Target, the dihydrolipoyllysine-residue succinyltransferase component of the 2-oxoglutarate dehydrogenase complex from Pseudomonadota: MIYQLSVPAAVPGVEEIRILEWHGEPGTIFETGDLIVELETHKAVVEVRAGQPGILREIDAQPGDWLGVGLRLAVFSDTADEALPESKAPATDILVDFSVI

Starting design, an 87-residue minibinder: MSRRERLENELFDFVAEADREAERYAARKGFSRKDLNALYKVAADEKRGFLIEVARAPDSEVERLVREYKGKVREAVREKIREIEAQ

Structure prediction before any mutation:
């Protein structure tokens, strides 16, 4: 199954978020609890951890740029060789846990 | 806005300004995107430390923490710049 990760709306009053660091690359296997990516807002740091197993397949956004809520950040899959859609068709959101610090 | 919130905003605004200064410096020196992102990261790491510490602190300690972490942010960025320029 193909999943996506998007800029979270879970932080009240946040309009933009910046990627600080990806803790993986295309091909990385994440297990539940693994840190996927660190994000920053003006007033917070947000740690995004896997809420389910998944394989990172594609990174759509890079560190440094301020990004709007809902923008797709990455694509994940259940299996390594699963075909990815050629278009940016809507995908199921990957389960994640946010730690807002 | 409470006094605590105003003091915390001083640190957040300081970090944002430090980022803008780092951007200007990086542009003048021709730093790569990777190197500029490293400057953002070290400042954000200090902001993370501040957020963790201030959440446990009584209101009376917030002003001291703000001063301390302004210093930490400045020094972290300076040290990273030295590392980049020494390469």

The site comprised target strands bearing acidic residues (Glu21, Glu38, Glu40, Glu47), nonpolar residues (Leu20, Ala44, Val45, Ile101) and Arg18, together with loops at His42–Lys43 and Pro63–Gly64. The binder engaged it through helices 1 and 2. Each trial mutated the incumbent, the best design so far. All structures and binding outcomes were computed, and none was checked by experiment.

## Trial 1

Asn37Gln with Tyr40Glu was predicted to be severely damaging. In helix 2, Asn37 had hydrogen-bonded to the backbone of target Pro63, and Tyr40 had rested against target Arg18 and Gly64. The variant could not be placed reliably. Lost aromatic packing may have contributed, but the mutations were not separated.

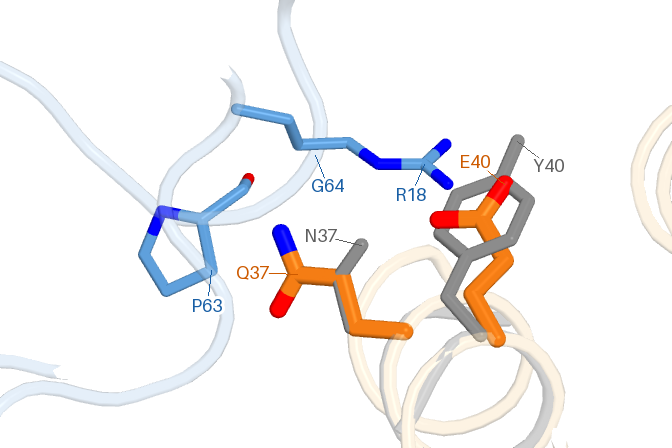
Tyr40Glu and Asn37Gln overlaid on the earlier pose, with old side chains gray, new ones orange, and target Arg18, Pro63 and Gly64 blue. Here and below, any dashes link polar atoms that lie close in one sampled model; the description keeps to bonds found in a majority of the models.

## Trial 2

With Phe12Leu, Lys41Arg and Ala44Lys, predicted binding was greatly reduced. Binder Phe12 had lain against target His42 and Lys43, Lys41 against target Glu21, and Ala44 against target Leu20. No dependable complex emerged to show which change mattered.

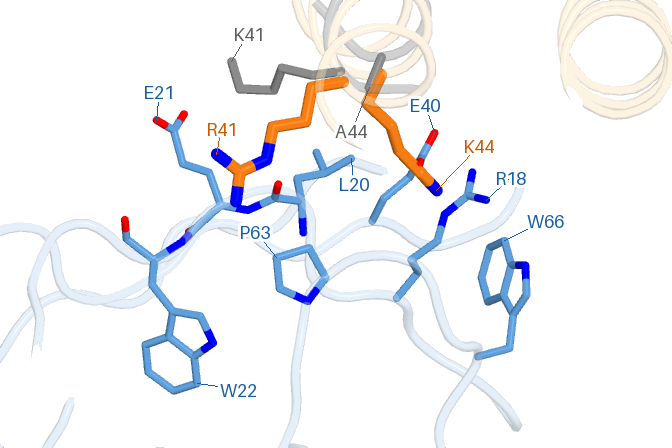
Ala44Lys and Lys41Arg overlaid on the earlier pose, near target Leu20, Glu21 and Glu40.

## Trial 3

Asn37Val, Lys41Arg and Ala44Val gave much lower predicted affinity. Arg41 formed salt bridges with target Glu21 and Glu38, and Val44 touched target Leu20 and Glu40. Val37 lost the backbone hydrogen bond to target Pro63, which binder Arg33 took up. Binder Asn9 and Ile52 lost their links to target Lys43 and Ile101, respectively, possibly outweighing the gains.

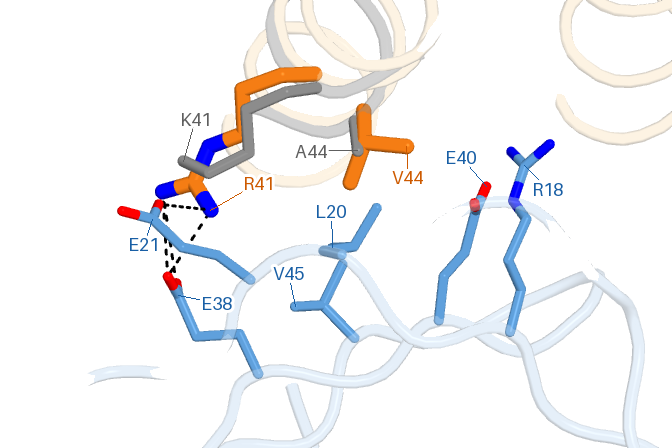
Ala44Val and Lys41Arg with target Leu20, Glu21, Glu38 and Glu40.

## Trial 4

Ala44Phe alone was expected to reduce affinity sharply. The binder's alanine had sat against target Leu20. Without a credible bound arrangement for the variant, the contacts offered no explanation.

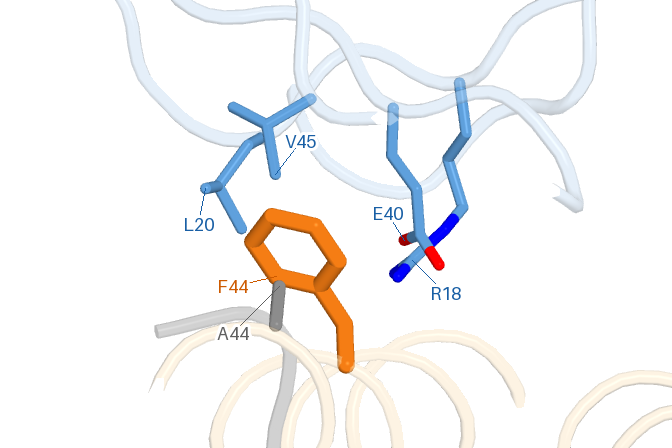
Ala44Phe with target Arg18, Leu20, Glu40 and Val45.

## Trial 5

Lys47Gln was predicted to be highly damaging. This helix 2 lysine had lain along target Glu40, formed a salt bridge with it, and hydrogen-bonded to the backbone of target Thr41 and His42. The variant's placement was uncertain, suggesting that a shorter, neutral amide could not replace the charged amine.

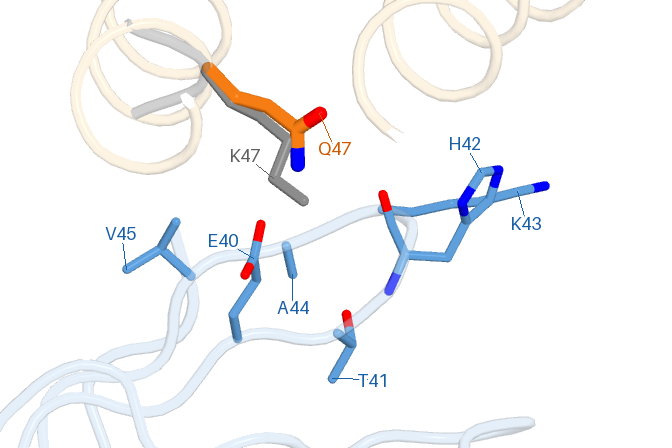
Lys47Gln overlaid on the earlier pose, near target Glu40, Thr41 and His42.

## Trial 6

Arg33Lys was expected to enhance affinity, and the variant became the incumbent. Either residue at this helix 2 position formed a salt bridge with target Asp65, so the contacts did not explain the gain.

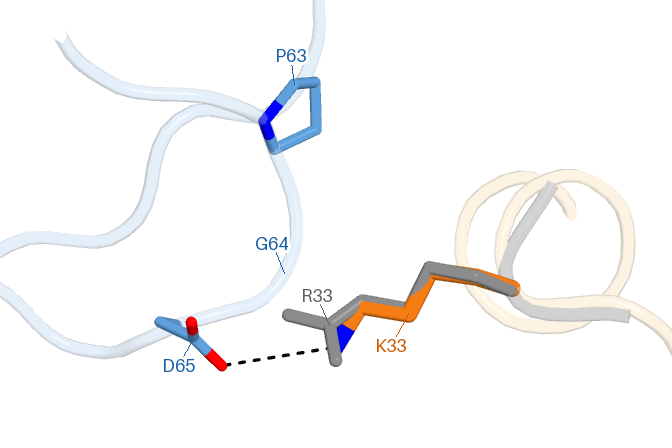
Arg33Lys with target Pro63, Gly64 and Asp65.

## Trial 7

Pairing Lys41Arg with Ala44Phe left predicted affinity far lower. In the incumbent, Lys41 made salt bridges with target Glu21 and Glu38, while Ala44 contacted target Leu20. Although arginine preserved the charge, no reliable complex was obtained.

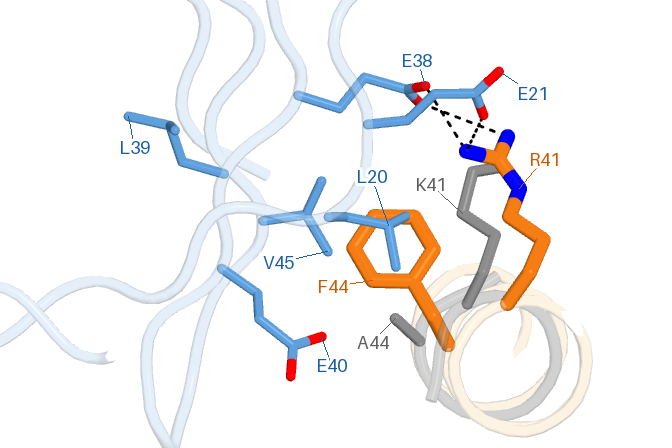
Lys41Arg and Ala44Phe with target Leu20, Glu21, Glu38 and Val45.

## Trial 8

Asn9Asp, Tyr40Trp and Ala44Phe were together predicted to be strongly damaging. Binder Asn9 had only grazed target Lys43, whereas the other two positions had covered target Arg18, Gly64 and Leu20. The variant's contacts could not be assigned, leaving the cause unresolved.

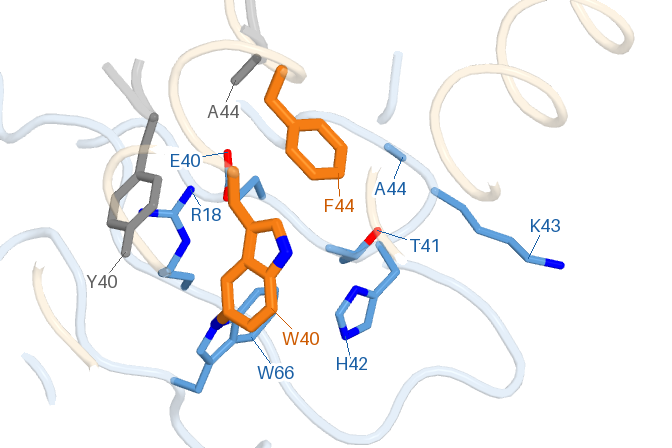
Ala44Phe and Tyr40Trp with target Arg18, Glu40, His42 and Trp66.

## Trial 9

After Phe12Gln and Lys33Gly, predicted binding was greatly reduced. The mutations removed the ring that met target His42 and Lys43 and the charge that paired with target Asp65, and no convincing binding mode remained. Either loss could have been responsible, as could glycine's tendency to destabilize helices.

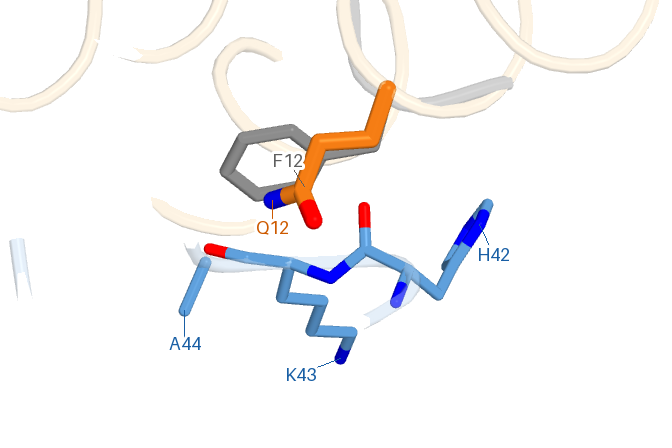
Phe12Gln overlaid on the earlier pose, near target His42, Lys43 and Ala44.

## Trial 10

For Tyr40Trp, predicted affinity was lower. Tryptophan retained the packing against target Arg18 and Gly64, but target Glu38 lost its salt bridge to binder Lys41, along with an unfavorable proximity to binder Asp45. The larger ring may have shifted neighboring contacts.

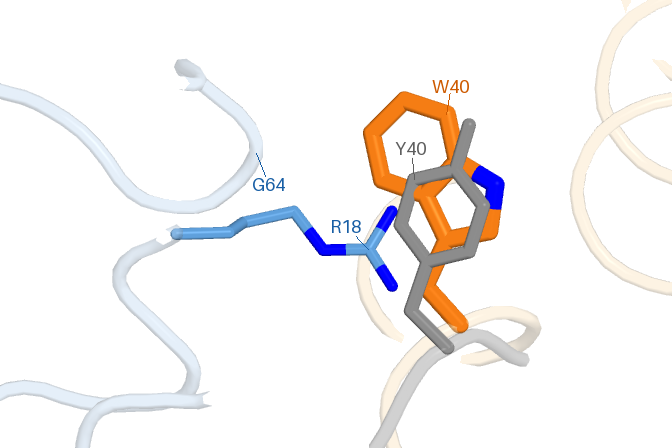
Tyr40Trp with target Arg18 and Gly64.

## Trial 11

Lys41Arg by itself was expected to reduce affinity. Arginine kept the salt bridges to target Glu21 and Glu38 but lacked lysine's packing against Glu21. That loss may have outweighed the relief of repulsion between binder Asp45 and target Glu38.

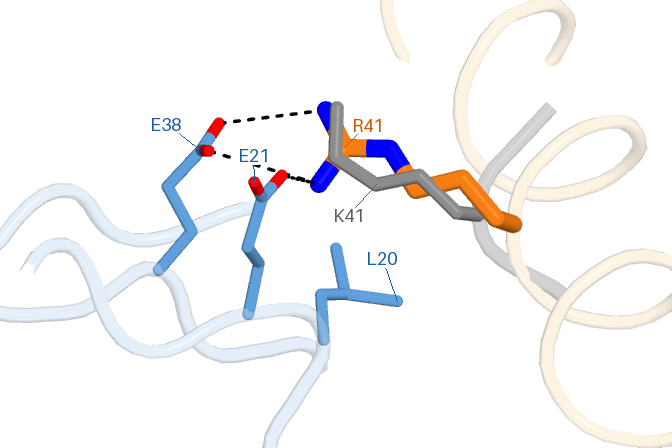
Lys41Arg with target Leu20, Glu21 and Glu38.

## Trial 12

Combining Asp19Thr, Lys41Arg and Ala44Phe was predicted to be severely damaging. Asp19, in helix 1, had paired with target Arg18 while lying near the like-charged target Glu40. The variant had no trustworthy placement, but neither had the other two mutations together in trial 7, so threonine's role was unclear.

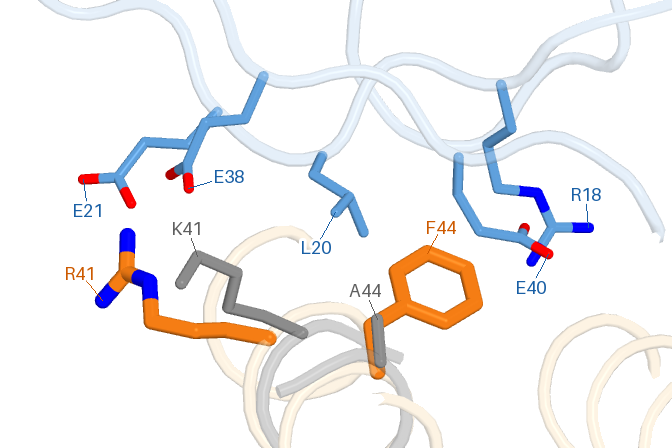
Lys41Arg and Ala44Phe with target Arg18, Leu20, Glu21, Glu38 and Glu40.

## Trial 13

With Leu11Tyr and Lys70Met, predicted binding was improved, and both were carried forward. Neither position, in helices 1 and 3 respectively, touched the target consistently before or after. Binder Asp45 no longer sat close to target Glu38, so an indirect adjustment of the helices was plausible, though neither mutation could be credited alone.

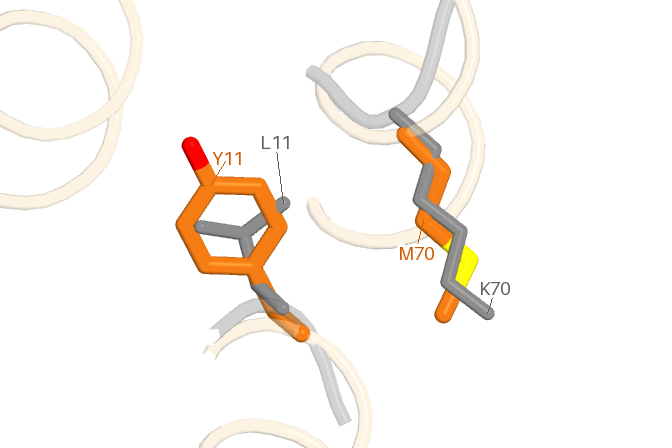
Leu11Tyr and Lys70Met, with no target residue near enough to draw.

## Trial 14

Asn9Tyr gave lower predicted affinity. In helix 1, tyrosine preserved the hydrogen bond to target Lys43 and added packing against it. These contacts did not account for the decline.

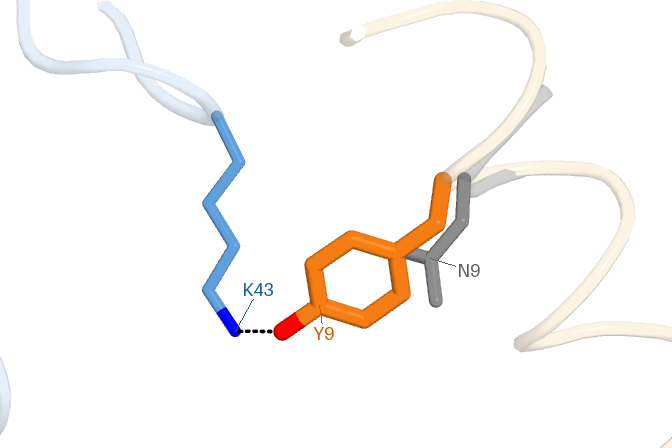
Asn9Tyr with target Lys43.

## Trial 15

Asn37Gln, Tyr40Glu and Leu51Met were expected to reduce affinity substantially. Binder Leu51 had contacted the nonpolar target residues Ala44 and Ile101. The complex could not be modeled with confidence, as with the first two mutations in trial 1, so little was learned about methionine.

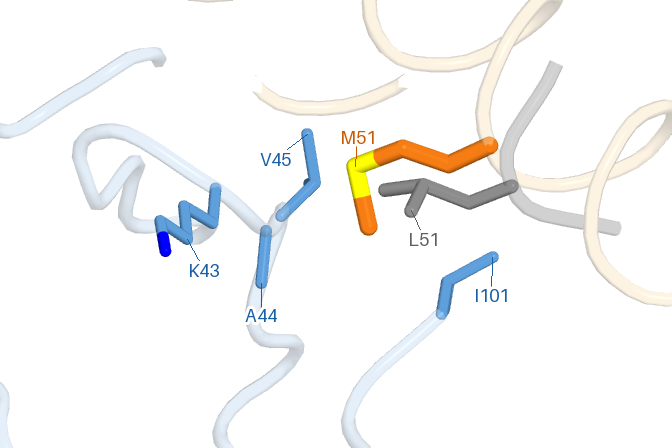
Leu51Met with target Lys43, Ala44, Val45 and Ile101.

## Trial 16

With Asn9Asp, Asn37Gln and Lys41Arg, predicted binding was reduced. Asp9 replaced a hydrogen bond to target Lys43 with a salt bridge, and binder Leu51 gained contact with that lysine. Gln37 hydrogen-bonded to the target backbone at Leu20 instead of Pro63. Arg41 kept the salt bridges but lost packing against target Glu21. The new interactions apparently did not repay those surrendered.

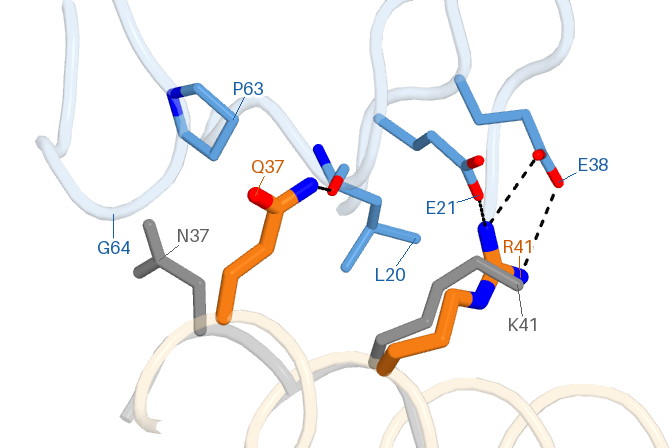
Lys41Arg and Asn37Gln with target Leu20, Glu21, Glu38 and Pro63.

## Trial 17

Lys33Arg, Lys41Arg and Ala44Phe were predicted to be advantageous, and this variant became the incumbent. Where alanine had reached only target Leu20, Phe44 also covered target Glu38, Glu40 and Val45. Arg41 leaned on target Leu20 while pairing with Glu21 and Glu38, and Arg33 merely brushed target Pro63. Binder Glu23 gained a salt bridge to target Arg18, Leu51 reached target Val45, and Asp19 was no longer near target Glu40. Hydrogen bonds from binder Asn37 and Lys47 to the target backbone at Pro63 and His42, respectively, were lost.

Broader burial of the strand surface by the ring may have helped. However, the same Arg41 and Phe44 had fared badly in trial 7, implying a dependence on Arg33, Tyr11 or Met70 that the contacts did not explain.

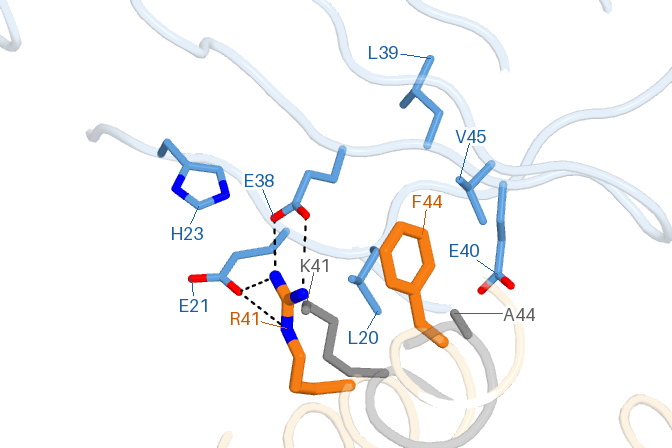
Ala44Phe and Lys41Arg with target Leu20, Glu21, Glu38, Glu40 and Val45.

## Trial 18

For Lys47Phe with Arg48Pro, predicted affinity was far lower. Binder Lys47 had engaged target Glu40 and the Thr41 backbone, while Arg48 had lain over target Val45 and paired with Glu47. No reliable complex remained, probably because both charges were removed, proline disrupted helix 2, or both.

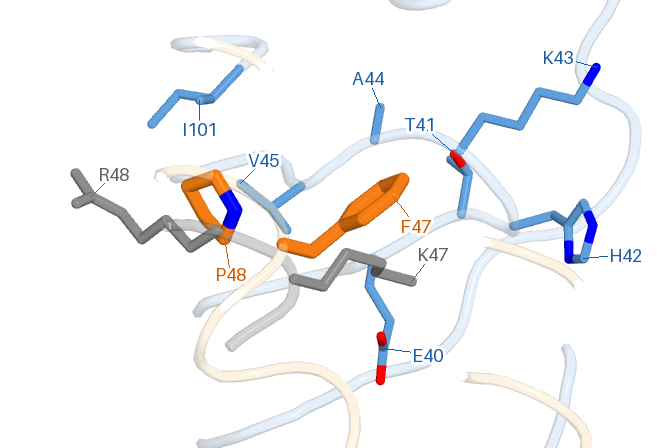
Lys47Phe and Arg48Pro overlaid on the earlier pose, near target Glu40, Thr41 and Val45.

## Final design and target preferences

The best design overall came from trial 17: MSRRERLENEYFDFVAEADREAERYAARKGFSRKDLNALYRVAFDEKRGFLIEVARAPDSEVERLVREYMGKVREAVREKIREIEAQ

It differed from the start by Leu11Tyr, Lys41Arg, Ala44Phe and Lys70Met, position 33 having reverted to arginine. Its predicted binding was greatly improved over the start, and its interface was modeled with confidence.

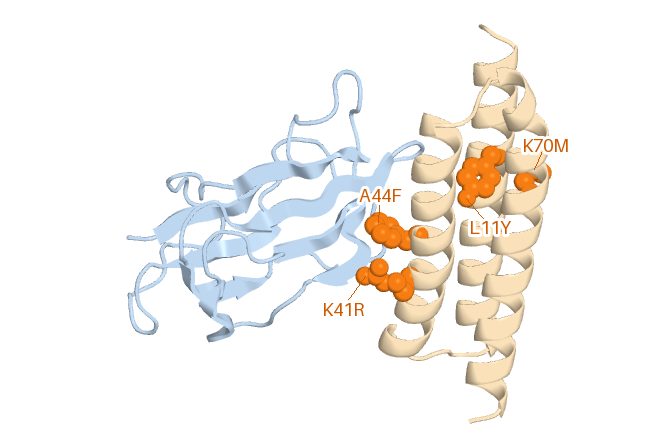
The final complex, with the target pale blue, the binder pale orange, and side chains differing from the start as orange spheres.

The predictions favored a helix 2 presenting positive charges to the acidic strands: position 41 to target Glu21 and Glu38, Lys47 to target Glu40, and Arg48 to target Glu47. Lys47 had the clearest individual support. Packing came from binder Tyr40 against target Arg18 and Gly64, Phe44 across target Leu20 and Val45, and Leu51 against target Ala44 and Ile101. In helix 1, aromatic Phe12 and the hydrogen-bonding Asn9 and Asp13 held the target's His42–Lys43 loop, while acidic Asp19 and Glu23 paired with target Arg18.

The predictions disfavored neutralizing binder Lys47, enlarging Tyr40 to tryptophan or Asn9 to tyrosine, and every combination that replaced Phe12, Asn37 or Arg48. Arg41 and Phe44 were each unfavorable alone and were favored only together, alongside Arg33, Tyr11 and Met70, which argued for keeping these residues as a set.